# Side-chain changes in a minibinder against triosephosphate isomerase

The target was the glycolytic enzyme triosephosphate isomerase from Candidatus Saccharibacteria, possibly a single domain of it. Its site comprised largely hydrophobic strands, an arginine-rich helix and neighbouring loops.

Target sequence: MNKRLIIANWKMNLTINRASLLAHRLSERIAAKHHVEVVLCPSFLALQSLSLQVDHRKIKLGAQDCYWRDEGPYTGEISATQLRGLASYVIVGHSERRHVFSETDKEIRSKVLFSDRISSL

The 83-residue binder met this surface with a helix, two strands and adjoining loops.

Starting sequence: NDEIKKYLRKKLKKQGFEVSDEDFFEQLSILFETMLEFGGKGESPFAPFEDDDDSINISSKDNTFFLDEDDDDDDEYEEIVKL

Modelled complex:
Amino acid sequence: MNKRLIIANWKMNLTINRASLLAHRLSERIAAKHHVEVVLCPSFLALQSLSLQVDHRKIKLGAQDCYWRDEGPYTGEISATQLRGLASYVIVGHSERRHVFSETDKEIRSKVLFSDRISSL
Amino acid sequence: NDEIKKYLRKKLKKQGFEVSDEDFFEQLSILFETMLEFGGKGESPFAPFEDDDDSINISSKDNTFFLDEDDDDDDEYEEIVKL
Repeated sequence: MNKRLIIANWKMNLTINRASLLAHRLSERIAAKHHVEVVLCPSFLALQSLSLQVDHRKIKLGAQDCYWRDEGPYTGEISATQLRGLASYVIVGHSERRHVFSETDKEIRSKVLFSDRISSL
Repeated sequence: NDEIKKYLRKKLKKQGFEVSDEDFFEQLSILFETMLEFGGKGESPFAPFEDDDDSINISSKDNTFFLDEDDDDDDEYEEIVKL
């Protein structure tokens, strides 16, 4: 009924090849449990390759951030729209975003509201 | 394995979480242990584990448990949004 999520935030770590190896190791050891989801959150660089690699019954993927617009002139940003099909989850408002990158509560709220709209499509 | 599980139970209890769901704890333990063992220096998404290491954080909200390195800001909370 109520699922438990375990979110592993990999932050700015691992090359794509190393991310693939770790995901493989985890896939060997994790069994699918219907009420417990394991969500790996690699850098954007690894999302597509891991999405093709993992058994989604065992391992879900998440993005570490997203922008609050679906597209447009936002050099460097990635939208929730772009993440559909690659990630099942997105982390919004991580403390490092607030403290290192100065994200405001308003921006974080915009990301939550936008991501919620995309999930309903 | 037993030492890592003792650490996890202690850390979860210190944060006010009673671990009665064995499937959850098994998955958490496997995830934590595998990521920790995976890294030699600079290869793990976690900092090297030390005896009194507080660089690995477990936080929880609404049945969501975050495993995160070097996050010691307890006053802020992130959201996980399903896509």

All structures and effects on binding came from prediction, so they are presumably reasonable estimates, but none was measured. Each step changed the parent, meaning the best design so far, and was judged against it.

## T64M+L83G

Binder Thr64 rested on target Leu5 and Ile7, while the binder's terminal Leu83 lay along target Ala87 to Val90. The variant's predicted engagement remained steady, and the parent was kept. Met64 touched the same residues, and Gly83 retained the backbone hydrogen bond to target Ser88, suggesting that the terminal side chain was dispensable.

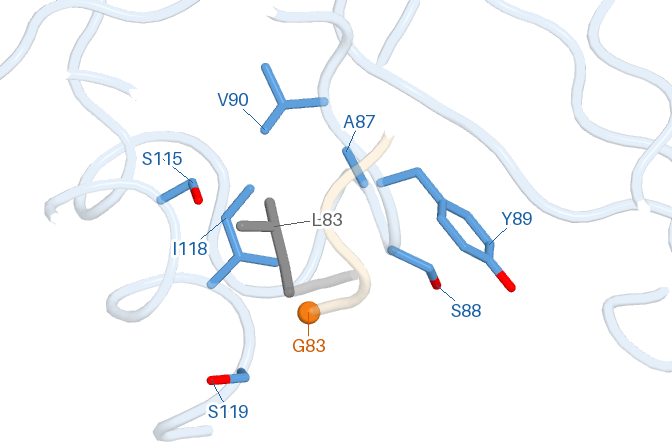
L83G near target Ala87 to Val90, with the old side chain in gray, the new in orange and target residues in blue. Throughout, dashed lines are the polar contacts of just the one model drawn; the text follows the consensus of the predictions, so the two can differ.

## N63D+E78F

Binder Asn63 touched target Arg4 and paired with the Leu5 backbone, while binder Glu78 met target Ile91. With both changes, the binder was expected to bind just as tightly, so neither was adopted. Asp63 added a salt bridge to Arg4, but Phe78 only grazed target Val92 to His94. The effects may have cancelled, or both been small.

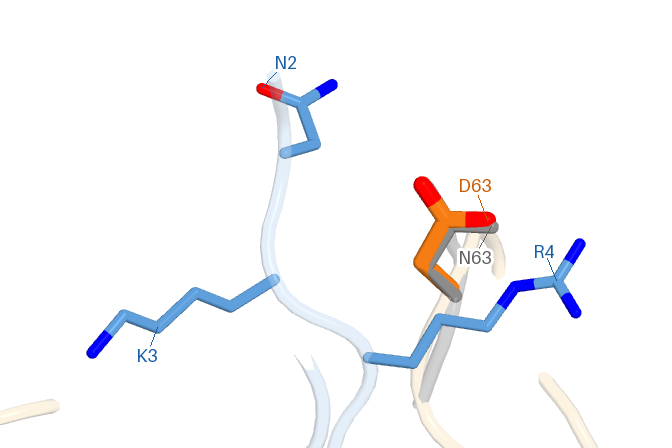
N63D beside target Asn2, Lys3 and Arg4.

## F38H+T64W

Binder Phe38 lay against target Arg18, Leu21 and Leu22, and binder Thr64 against target Leu5 and Ile7. In the model, the pair appeared neutral, and the parent stood. His38 merely brushed target Arg25, and Trp64 kept only Leu5. The contacts did not explain why reduced packing cost so little.

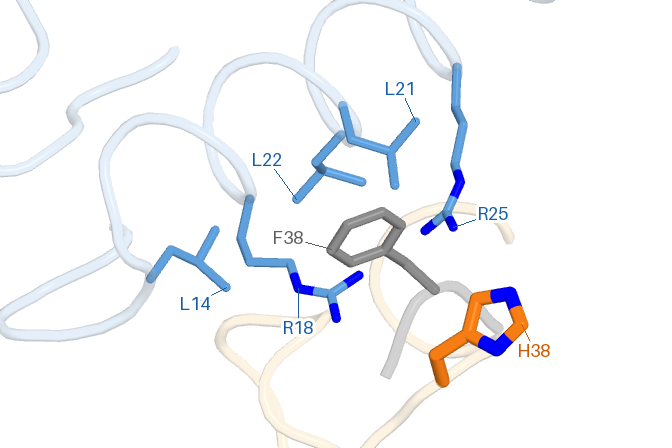
F38H with target Arg18, Leu21, Leu22 and Arg25.

## F65I

Binder Phe65 formed backbone hydrogen bonds with target Leu5 and Ile7. Modelled engagement held steady, and the change was set aside. Ile65 preserved those bonds, probably because strand pairing uses the main chain and a β-branched residue suits a strand.

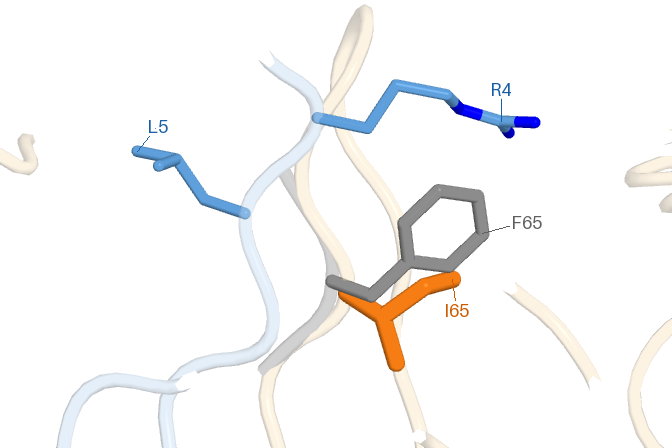
F65I next to target Arg4 and Leu5.

## D23K+M35R

Binder Asp23 made a salt bridge with target Lys33 and touched His35, while binder Met35 contacted target Ala8, Trp10 and Leu22. Binding was expected to be about as tight, leaving the parent in place. Lys23 lost the bridge, and Arg35 only skimmed target Leu14 and Leu22. New contacts from binder Glu69 to target Asn9 and Trp10 may have compensated.

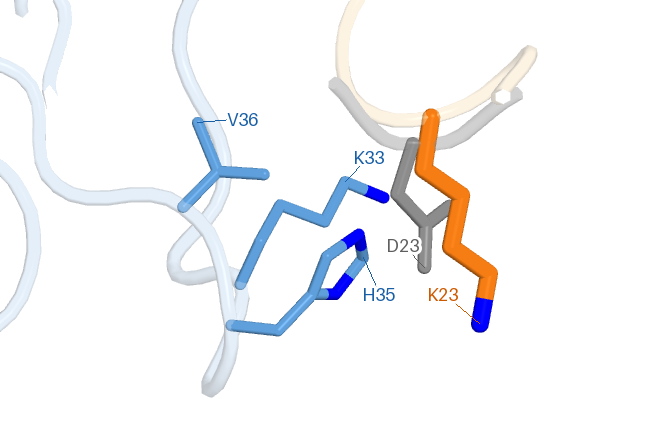
D23K near target Lys33, His35 and Val36.

## D68N

Binder Asp68 touched target Asn9 and Lys11 and hydrogen-bonded to His94. Removing its charge appeared neutral in the prediction and was not carried forward. Asn68 scarcely reached Lys11, but binder Glu69 now bonded to His94, so a neighbour perhaps took over its role.

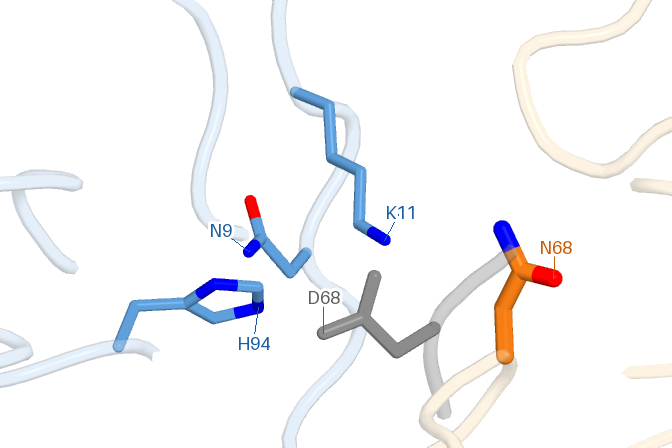
D68N among target Asn9, Lys11 and His94.

## F24E

In the binder's helix, Phe24 leaned on target Arg4 and Ile6. The variant's computed engagement was similar, and the parent remained. Glu24 left Ile6 and formed a salt bridge with Arg4, while binder Asp21 lost its own. One acidic partner seemingly replaced another.

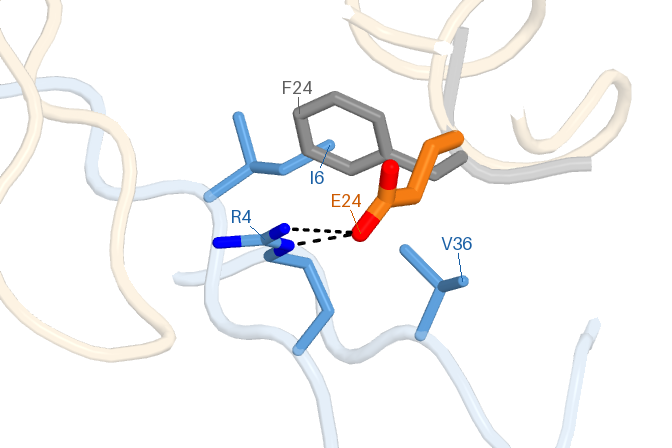
F24E with target Arg4, Ile6 and Val36.

## F38L+E78A

Binder Phe38 covered target Arg18, Leu21 and Leu22, and binder Glu78 adjoined target Ile91. With these smaller side chains, the binder was expected to bind equally well, and neither was kept. Leu38 met target Leu22 and Arg25, and Ala78 met target His94. As in earlier steps, neither position seemed to demand a particular shape.

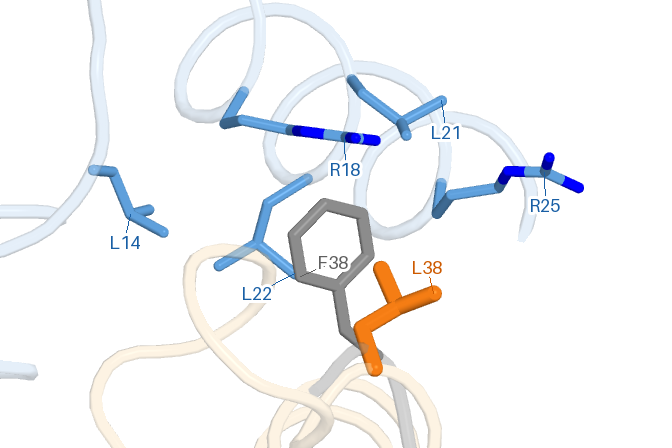
F38L beside target Arg18, Leu21, Leu22 and Arg25.

## I30V+E76L

Binder Ile30 touched target Arg29, while binder Glu76 contacted target Arg98 and hydrogen-bonded to His99. The computed effect appeared neutral, so the parent was retained. Val30 still reached Arg29, whereas Leu76 made no lasting contact, implying that this loop position contributed little.

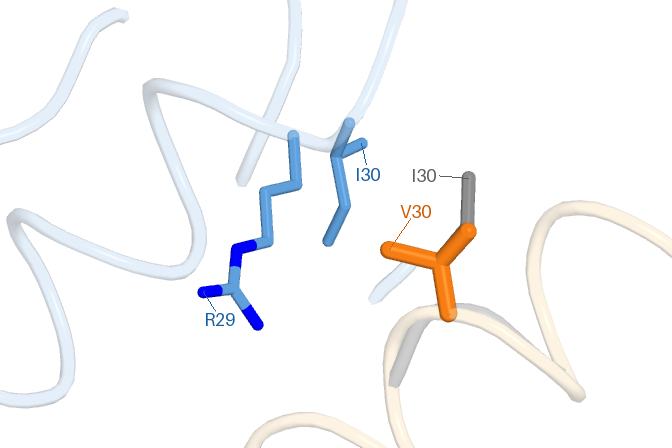
I30V near target Arg29 and Ile30.

## T34N

Binder Thr34 sat against Arg25, Leu26 and Arg29 of the target helix, hydrogen-bonding to Arg29. Predicted engagement intensified, and the variant became the parent. Asn34 touched target Leu22 and Leu26, leaving the arginines, and binder Phe38 reached target Leu14. The helix may have settled more favorably, although the contacts alone did not account for the gain.

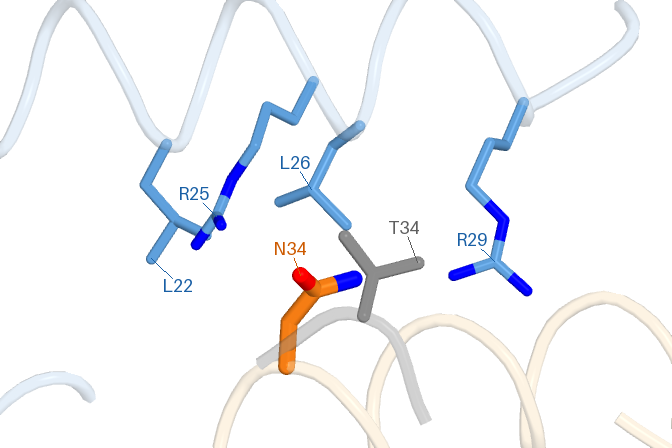
T34N with target Leu22, Arg25, Leu26 and Arg29.

## I80L

Binder Ile80, in a strand, nestled against target Ile7, Tyr89 and Ile91. With leucine, the binder was expected to bind just as tightly, and the parent stayed. Leu80 lost Ile91 but kept the others, presumably enough for a hydrophobic side chain of equal size.

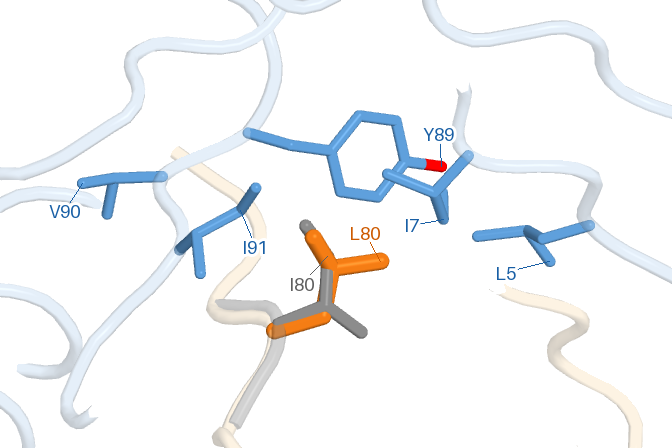
I80L among target Ile7, Tyr89 and Ile91.

## I30T+Y77F

Binder Ile30 now contacted target Arg29 and Ile30, while binder Tyr77 grazed target Gly93 and Arg98. The pair appeared to compromise predicted binding and was discarded. Thr30 kept only Arg29, which lost its salt bridge with binder Glu33, and Phe77 remained peripheral. Since the similarly sized valine had been tolerated, threonine's polarity was a plausible cause, but so was loss of the tyrosine hydroxyl.

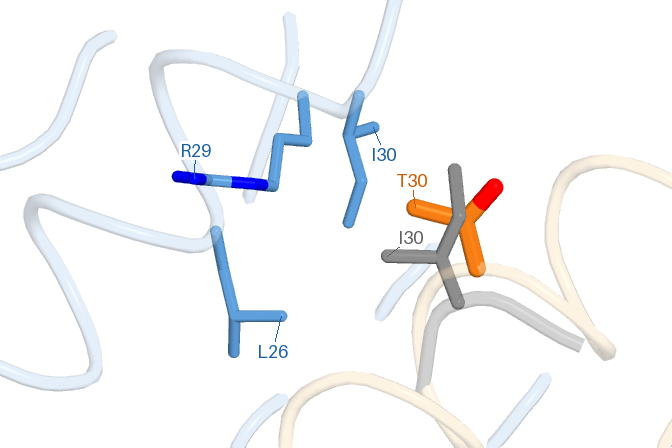
I30T beside target Leu26, Arg29 and Ile30.

## F65Y+E69F

Binder Phe65 paired with the backbone of target Leu5 and Ile7, and binder Glu69 hydrogen-bonded to target Asn13 and, through its backbone, Lys11. Modelled engagement strengthened, and both changes entered the parent. Tyr65 preserved the pairing. Phe69 lay against target Trp10, Asn13 and Leu14 and added a backbone bond to Asn9. Covering this partly hydrophobic loop with a ring was the likelier explanation, though neither change was tested alone.

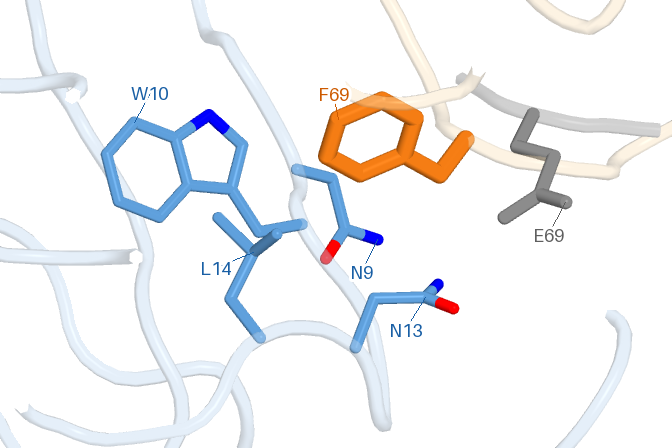
E69F with target Asn9, Trp10, Asn13 and Leu14.

## M35A+I80M

Binder Met35 touched target Ala8 and Trp10, and binder Ile80 touched target Ile7, Tyr89 and Ile91. The variant was expected to bind far less tightly and was dropped. Ala35 had no stable contact, and binder Phe69 lost target Leu14, while Met80 kept its partners and added target Val90. Alanine may have left a cavity that the long arginine tried earlier did not. Alternatively, flexible methionine may have suited the strand poorly, as the changes were not separated.

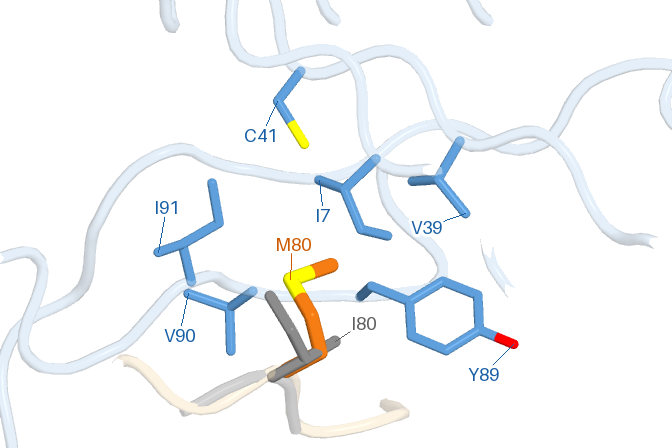
I80M among target Ile7, Tyr89, Val90 and Ile91.

## L67I

Binder Leu67 made backbone hydrogen bonds with target Ile7 and Asn9. In the prediction, the change appeared neutral, and the parent stood. Ile67 kept the bonds and reached target Ala8 as binder Met35 lost it, possibly an even exchange.

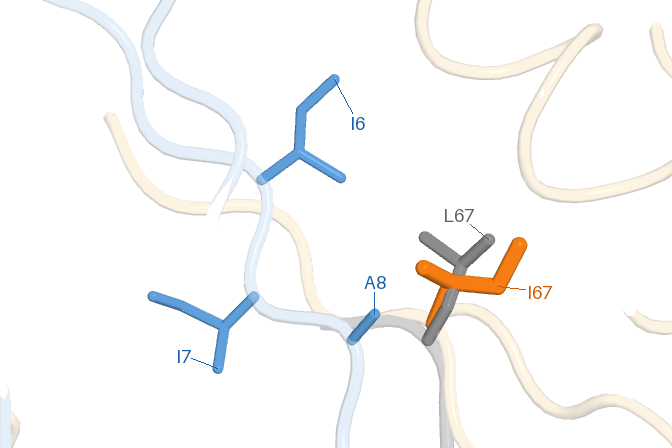
L67I alongside target Ile6, Ile7 and Ala8.

## F24I+L67I

Binder Phe24 contacted target Arg4, Ile6 and Val36, and binder Leu67 paired with target Ile7 and Asn9. Together, the changes appeared to boost predicted binding, and both were kept. Ile67 again reached target Ala8. Ile24 released Ile6, and binder Gln27 moved onto target Ile6 and Val38. Because L67I alone had been neutral, the gain probably required F24I, whose smaller side chain may have let the helix resettle, with or without help from Ile67.

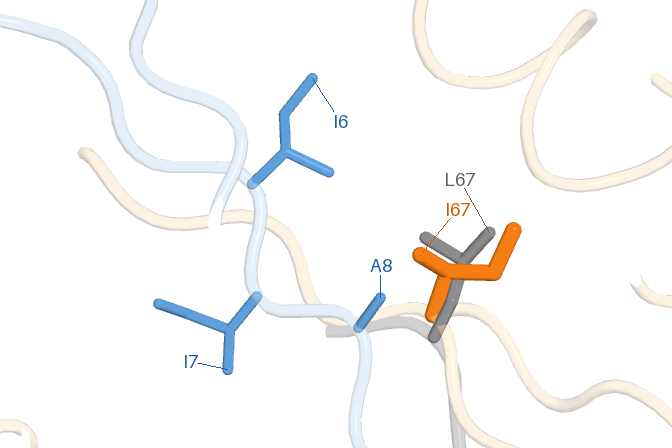
L67I, made together with F24I, near target Ile6, Ile7 and Ala8.

## F24I+T34N+F65Y+L67I+E69F

The best design carried these five changes and was predicted to bind far better than the starting one, with a confidently modelled interface.

Final sequence: NDEIKKYLRKKLKKQGFEVSDEDIFEQLSILFENMLEFGGKGESPFAPFEDDDDSINISSKDNTYFIDFDDDDDDEYEEIVKL

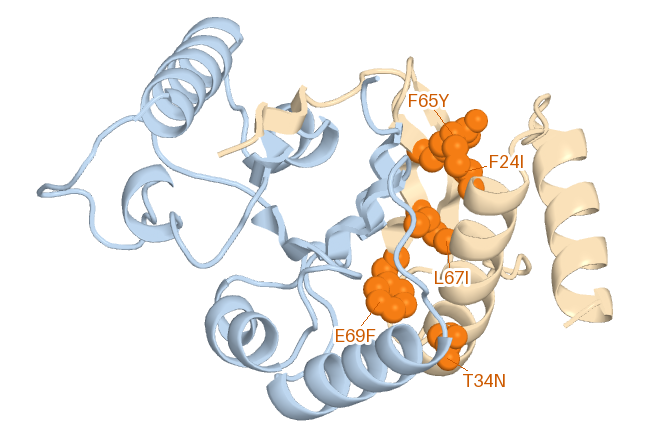
The final complex, with the target in pale blue, the binder in pale orange and changed side chains as orange spheres.

The predictions favored a binder whose strands paired with target Leu5 to Asn9 and Ser88 to Val92, through the backbones of binder positions 63 to 69 and 79 to 83. Side chains at 65, 67 and 83 tolerated substitution. The preferred design had an aromatic residue at 69 against target Trp10 and Leu14, introduced with tyrosine at 65, and a branched hydrophobic residue at 80 against target Ile7 and Tyr89.

Along the binder helix, the predictions favored isoleucine at 24 in company with Ile67, asparagine at 34, a nonpolar residue at 30 and a long side chain at 35. Binder Leu28 and Leu31, never varied, supplied further hydrophobic contact, while acidic residues faced target Arg25, Arg29 and Lys33. Variants with new salt bridges to target Arg4 brought no predicted gain. The combinations to avoid were a polar residue at 30 with phenylalanine at 77 and, above all, a truncated side chain at 35 with methionine at 80.